# Reshaping an antibody interface with a STAS domain protein

The target was a STAS domain-containing protein from Pseudonocardiaceae: MAASGVEVTVERRSAGLVVTHVLGEIDLLGVSVLRPCLEQLLTTARSLVLDFTETRYLSAAGLSLLLQTSSAARSRRLPWALAAARPVLRPIEVTGLAHTLPVYRDVSGAVDAVLSADTRISA

The starting antibody Fv, numbered sequentially along each chain, was: VH: QVQLVQSGAEVKKPGASVKVSCKASGYTYDFLVIHWVRQAPGQGLEWMGWIFDGRGKTNYAQKVQGRVTMTADTSTSTAYMDLRSLRSDDTAVYYCARYDFKIDSIVWGQGTTVTVSS VL: DIVMTQTPLSLSVTPGQPASISCKSSQSLLSEFGFTDLYWYLQKPGQPPQLLIYEASKLTSGVPDRFSGSGSGTDFTLKISRVEAEDVGIYYCMQNLDGKWTFGQGTKVEIK

Here is the predicted structure of the unmutated complex.
Amino acid sequence: MAASGVEVTVERRSAGLVVTHVLGEIDLLGVSVLRPCLEQLLTTARSLVLDFTETRYLSAAGLSLLLQTSSAARSRRLPWALAAARPVLRPIEVTGLAHTLPVYRDVSGAVDAVLSADTRISA
Amino acid sequence: QVQLVQSGAEVKKPGASVKVSCKASGYTYDFLVIHWVRQAPGQGLEWMGWIFDGRGKTNYAQKVQGRVTMTADTSTSTAYMDLRSLRSDDTAVYYCARYDFKIDSIVWGQGTTVTVSS
Amino acid sequence: DIVMTQTPLSLSVTPGQPASISCKSSQSLLSEFGFTDLYWYLQKPGQPPQLLIYEASKLTSGVPDRFSGSGSGTDFTLKISRVEAEDVGIYYCMQNLDGKWTFGQGTKVEIK
Repeated sequence: MAASGVEVTVERRSAGLVVTHVLGEIDLLGVSVLRPCLEQLLTTARSLVLDFTETRYLSAAGLSLLLQTSSAARSRRLPWALAAARPVLRPIEVTGLAHTLPVYRDVSGAVDAVLSADTRISA
Repeated sequence: QVQLVQSGAEVKKPGASVKVSCKASGYTYDFLVIHWVRQAPGQGLEWMGWIFDGRGKTNYAQKVQGRVTMTADTSTSTAYMDLRSLRSDDTAVYYCARYDFKIDSIVWGQGTTVTVSS
Repeated sequence: DIVMTQTPLSLSVTPGQPASISCKSSQSLLSEFGFTDLYWYLQKPGQPPQLLIYEASKLTSGVPDRFSGSGSGTDFTLKISRVEAEDVGIYYCMQNLDGKWTFGQGTKVEIK
């Protein structure tokens, strides 16, 4: 029987970009799965996109994890963004965090944002 | 399905403090985003602020900035609103309200009457 | 802060007749994600507010379909197609565009 809630798939792209696809529900159990994955990627990726476009639910704990990720990415100067649909966009909006998190409506927009921010690739 | 249960009525004198509690009951393992709203007798609803307990983040309405502290205890699923230096115009019913992310809806507590009289 | 203005502030309605309440915001409530963060509440005497409508037009579960919401941008309307005795109370619009709530002044609805 499959474990509940959340499935995480890591896609490595060129130039050290990592796209992490998150399906299912990011409740307390989902956070316990996602946190260690993000902690590792924050130290190993050159740029990071979190794909929540197939995520069905984001809890307050999940939103807290995204804020912690934002803080960690900033301190490491890691370009990052997230792509999201309604189940993740709504919690971000109603809590007033739309301008605090680098949110995009699709993966291609999020990828474009992180690649344009990472000028070290062109050097 | 989550219910918010608030502490009982309080009678205070000017200059005192009051601490109102708001406990989420029912089964939940999600942390709370709690708003506080008050209503003076015969008046409309006035937003006081919110707490997002996952980071201890708060946002207070300007009118109560400096006199209010909102806290939460995640282990008991309880939020608190502490209002200091009470004045007679702080007499109101105080409500907590939670945005429920799962159903995109807002749940309100039953209200706590705070009376400030000399 | 976003200012919410309701009109009228008071309605007296014959049972079975329609009622309409206007709410105007000082700026557009359309978010960058395409949501309209406008809510309607009914507060019956001695009770906490009860959510009727969210996202301007979506009916909360358990609310009768004689209630409807409409509008976009800055102009919003709550309609009751046929007012019943249980609909008596004070109606509030509320915005939550940026996580800070502001309420209209309220509209008292009475049966005459």

All complexes described here were modeled, so the binding outcomes drawn from them were predictions, not measurements.

## Light-chain CDR1 and the heavy-chain loops

With light-chain S31A and E32R in place, predicted binding stayed about level. A31 still touched target E93 but lacked the hydroxyl that had hydrogen-bonded to it. Light-chain position 32 traded a backbone hydrogen bond with target R105 for bonds to the backbone of target A98 and V103. Gains and losses may have canceled, and the starting design was kept.

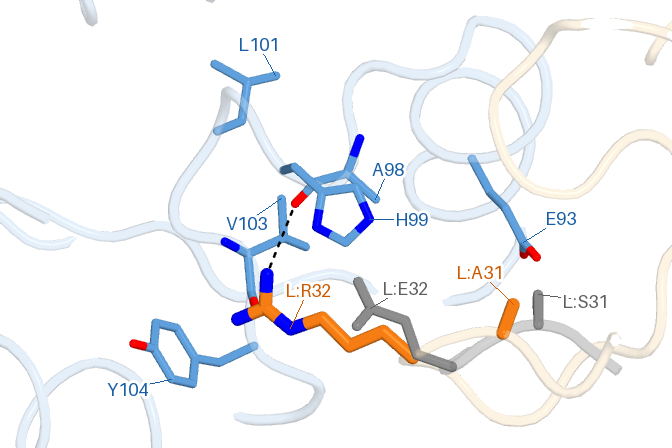
Light-chain S31A and E32R near target E93, A98 and V103, with old side chains gray, new ones orange and target residues blue. These views use one predicted model apiece and draw its polar contacts as dashes; the text follows the consensus of the predictions, so the two can differ.

The prediction for heavy-chain G54Y with light-chain E32Q and F33Q was a large loss. Light-chain F33 had rested against target L89, E93, A98 and V103, while heavy-chain G54 had made no consistent contact. Polar glutamine may have suited that mostly hydrophobic patch poorly, but the variant could not be placed reliably, and no single swap could be blamed.

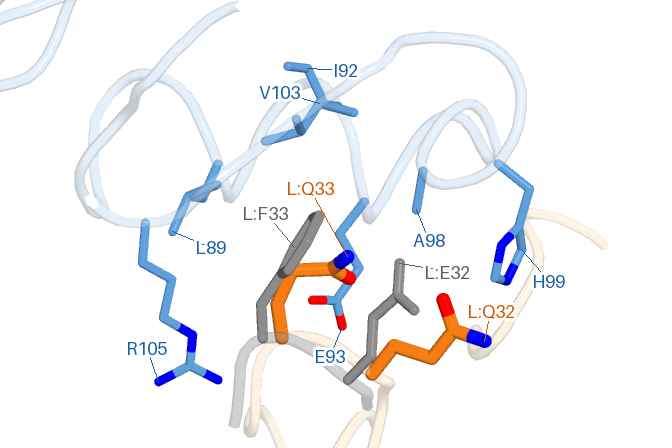
Light-chain E32Q and F33Q, laid onto the earlier pose beside target L89, A98, V103 and R105.

Light-chain F35R, tried alone, was predicted to make a far worse binder. The phenylalanine ring had lain against target R86, L89, R90 and E93. No dependable pose emerged, but the swap plausibly removed useful packing and brought a positive charge toward two target arginines.

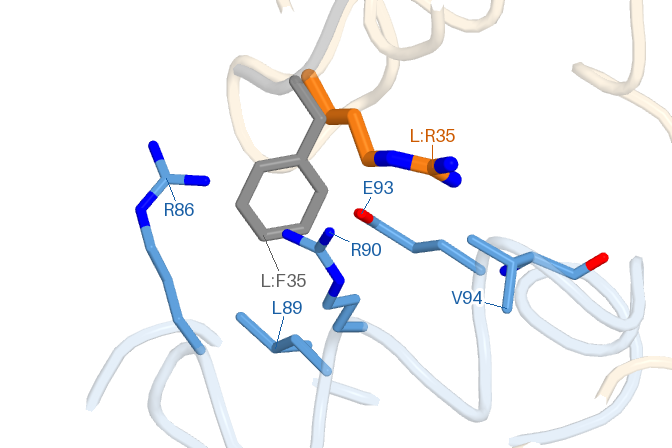
Light-chain F35R with target R86, L89, R90 and E93.

Once light-chain F33L and D37N were made, the modeled interaction remained about as strong as before. L33 kept most of the ring's contacts, losing target A98. Neutral N37 gave up a salt bridge with target R90, but replaced a like-charge encounter with target E93 with a hydrogen bond, perhaps an even trade. The variant was set aside.

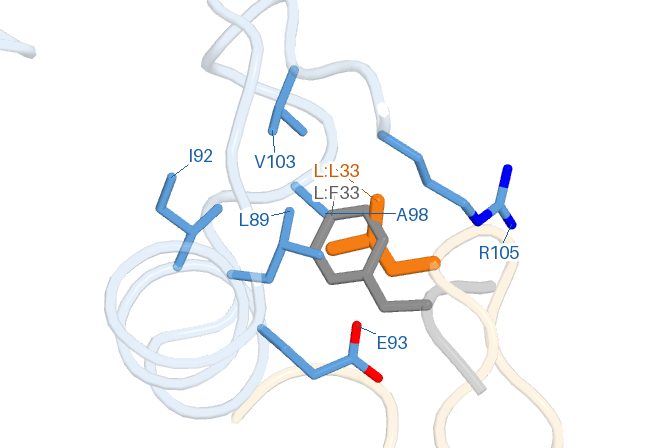
Light-chain F33L beside target L89, E93, A98 and V103.

Heavy-chain Y29V was tried next, and binding held roughly steady, according to the model. Tyrosine had touched target D27 and L28, whereas the shorter valine found no lasting partner. Those contacts apparently contributed little, and the starting sequence remained the best design so far.

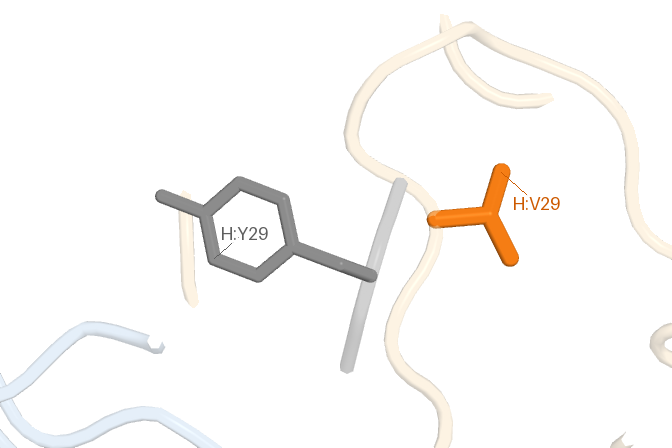
Heavy-chain Y29V, with the old binder superimposed on the new pose.

Combining heavy-chain Y99L with light-chain F33V and F35R seemed to hurt predicted binding badly. Three aromatic rings went at once: heavy-chain Y99 had contacted target V94, and both light-chain phenylalanines had covered target L89 and E93. The new pose was too uncertain to interpret, though F35R alone had already been enough for a large loss.

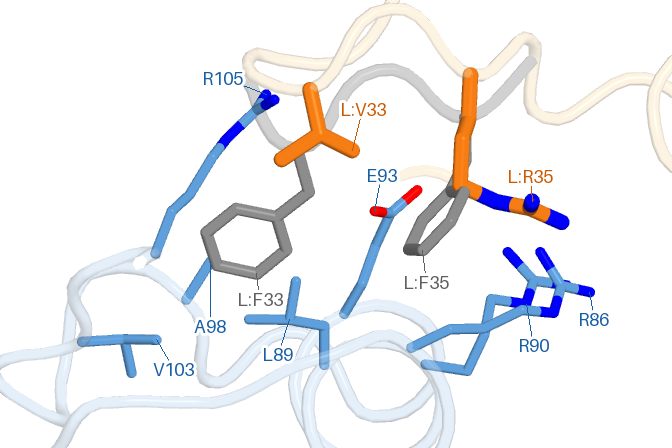
Light-chain F33V and F35R, placed on the earlier pose near target R86, L89, R90 and V103.

## The CDR3 loops and their neighbors

With heavy-chain D104V and light-chain D98Y in place, computed binding fell. Heavy-chain D104 had formed salt bridges with target R86 and R90, whereas valine only grazed R86. Light-chain Y98 brushed target G96 and H99, and light-chain F33 lost its backbone hydrogen bond to target R105. Losing the charge pairing was a likely cause, although the swaps were not separated.

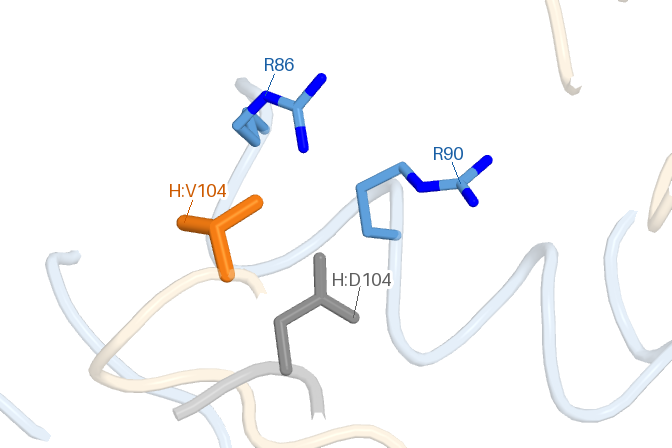
Heavy-chain D104V with target R86 and R90.

The prediction for heavy-chain Y29F and F52A with light-chain D98F was essentially no change. None of the new residues held a steady contact, so heavy-chain F52's packing against target A60, L63 and L67 disappeared. Light-chain F33's bond to target R105 was lost again. The contacts did not explain this tolerance, and the swaps were not kept.

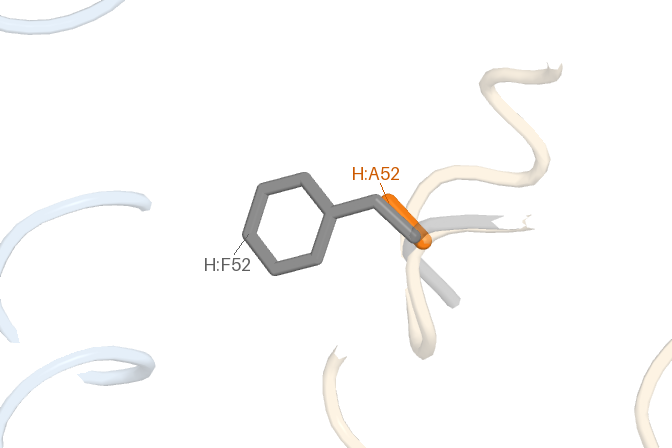
Heavy-chain F52A, with the old binder overlaid on the new pose.

## Around target V103 and V94

Light-chain E32R paired with F33L was predicted to make a better binder. R32 hydrogen-bonded to the backbone of target A98, L101 and V103, a role suited to arginine's long reach and several donors. L33 sat against target L89, A98 and V103 and kept the backbone bond to target R105. Each swap had appeared earlier in a neutral variant, so either they worked together or their earlier partners had masked a benefit. This became the best design so far.

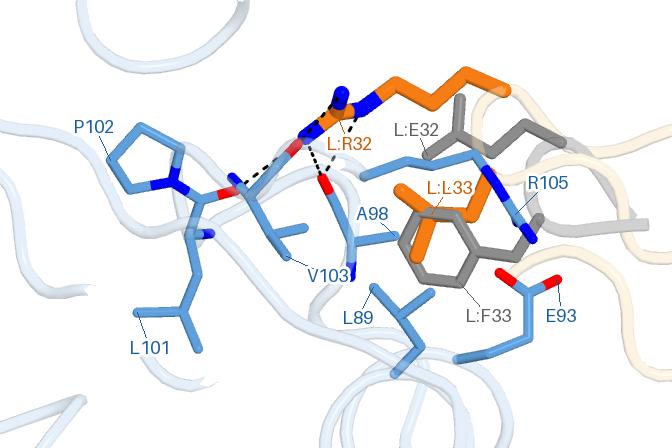
Light-chain E32R and F33L beside target L89, A98, L101 and V103.

Once heavy-chain Y99L and light-chain N96I were added, the predicted strength of the interaction was roughly preserved. Heavy-chain L99 still contacted target V94, suggesting that a ring was unnecessary there. Light-chain I96 lost asparagine's hydrogen bond to the backbone of target V94 but packed against that residue, possibly compensating. Neither swap was carried forward.

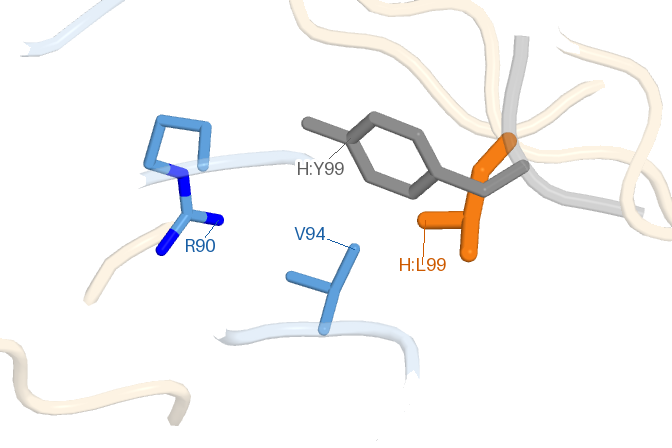
Heavy-chain Y99L near target R90 and V94.

## Heavy-chain CDR1

Heavy-chain F31M was tried alone, and binding rose, according to the model. Methionine, like phenylalanine, only skimmed target A60. The new contacts arose elsewhere, between heavy-chain L32 and target P91 and between heavy-chain F101 and target R90. The flexible side chain may have let neighboring residues settle closer, and F31M joined the best design so far.

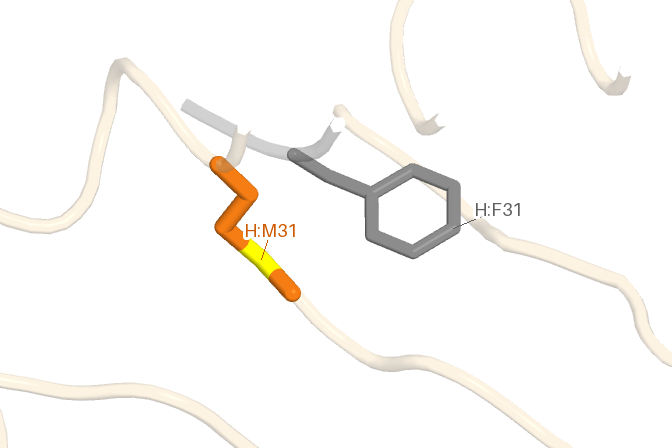
The heavy-chain F31M swap in close-up.

## Polar contacts along the target helix

Light-chain N96D seemed to damage predicted binding severely. Asparagine had hydrogen-bonded to the backbone of target V94, which aspartate scarcely reached. Aspartate's side chain cannot donate a hydrogen bond to a backbone carbonyl. Because the isoleucine variant had lost the same bond without apparent harm, the likelier problem was a negative charge with no partner and no compensating packing.

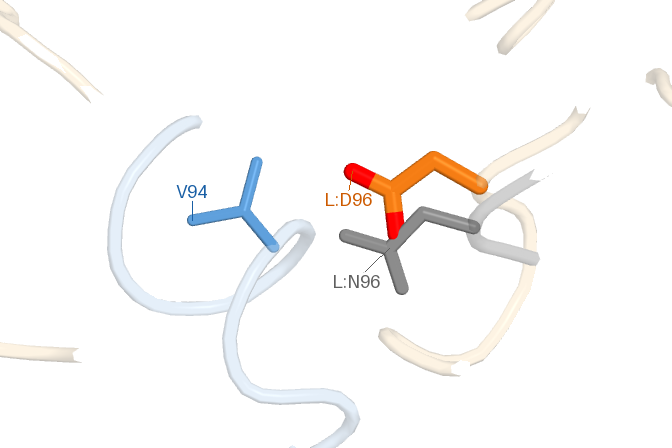
Light-chain N96D next to target V94.

With heavy-chain D104E and light-chain L33N in place, modeled binding fell sharply. Heavy-chain E104 kept its charge yet lost the salt bridge to target R86, suggesting that length mattered. Light-chain N33 held on to target L89 and R105 but no longer packed against E93, A98 or V103. Light-chain N96 also lost its bond to target V94. Either swap could have been responsible, and both were dropped.

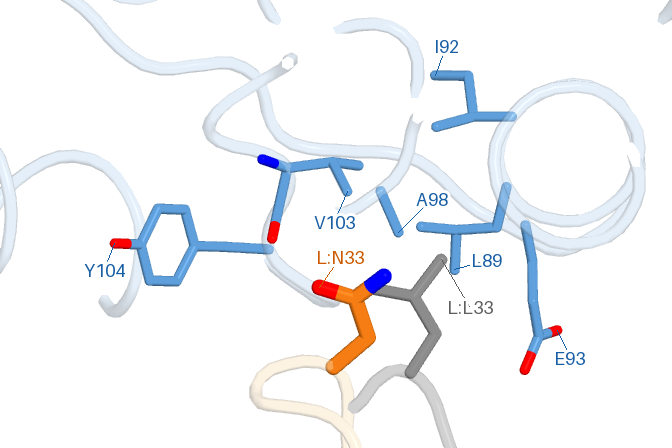
Light-chain L33N among target L89, E93, A98 and V103.

## Heavy-chain CDR2 and CDR3

The prediction for heavy-chain R55V, K57L and Y99Q was a gain. The two positive residues had made only glancing contact, whereas V55 packed against target A60 and L63, and L57 against target L97. Heavy-chain Q99 retained contact with target V94. Heavy-chain M31 gained packing with target S59, A60 and P91, while heavy-chain L32 and F52 lost some contacts. A better hydrophobic match plausibly helped, but the three swaps were tested, and kept, together.

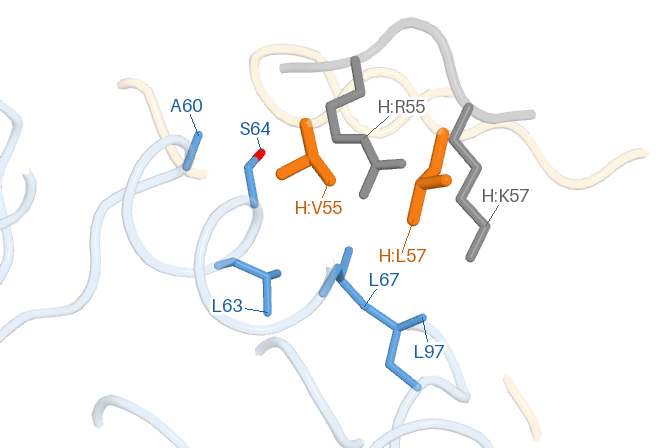
Heavy-chain R55V and K57L near target A60, L63 and L97, with the old binder laid onto the new pose.

## The whole interface

The best design overall carried heavy-chain F31M, R55V, K57L and Y99Q with light-chain E32R and F33L. Its interface was modeled with confidence, and it was predicted to bind far better than the start.

Its sequence was: VH: QVQLVQSGAEVKKPGASVKVSCKASGYTYDMLVIHWVRQAPGQGLEWMGWIFDGVGLTNYAQKVQGRVTMTADTSTSTAYMDLRSLRSDDTAVYYCARQDFKIDSIVWGQGTTVTVSS VL: DIVMTQTPLSLSVTPGQPASISCKSSQSLLSRLGFTDLYWYLQKPGQPPQLLIYEASKLTSGVPDRFSGSGSGTDFTLKISRVEAEDVGIYYCMQNLDGKWTFGQGTKVEIK

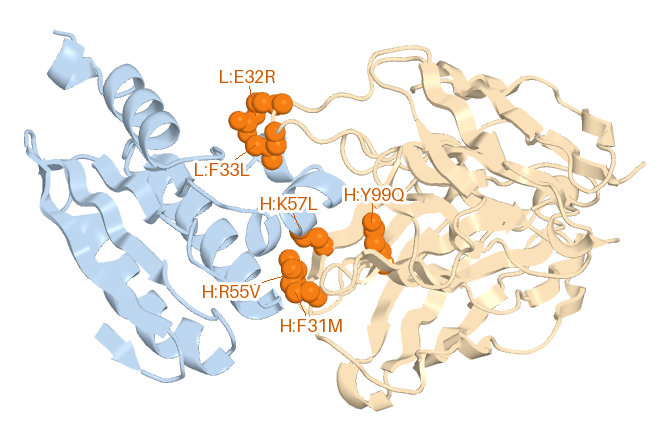
The final complex, with the target pale blue, the binder pale orange and side chains that differ from the start as orange spheres.

On the light chain, the predictions favored keeping F35 against target L89, R90 and E93, and N96 bonded to the backbone of target V94. They also favored the long hydrogen-bond donor R32, reaching the backbone of target A98 and V103, together with hydrophobic L33 against target L89 and V103.

On the heavy chain, they favored flexible M31 near target A60 and P91, aliphatic residues at positions 55 and 57 facing target L63 and L97, and the short acid D104 opposite target R86. Heavy-chain positions 29 and 99 appeared tolerant.

The clearest swaps to avoid were light-chain F35R and N96D, each of which put a charge in place of a neutral contact. Polar residues at light-chain position 33 and replacements for heavy-chain D104 were also disfavored, though only ever tested alongside other swaps.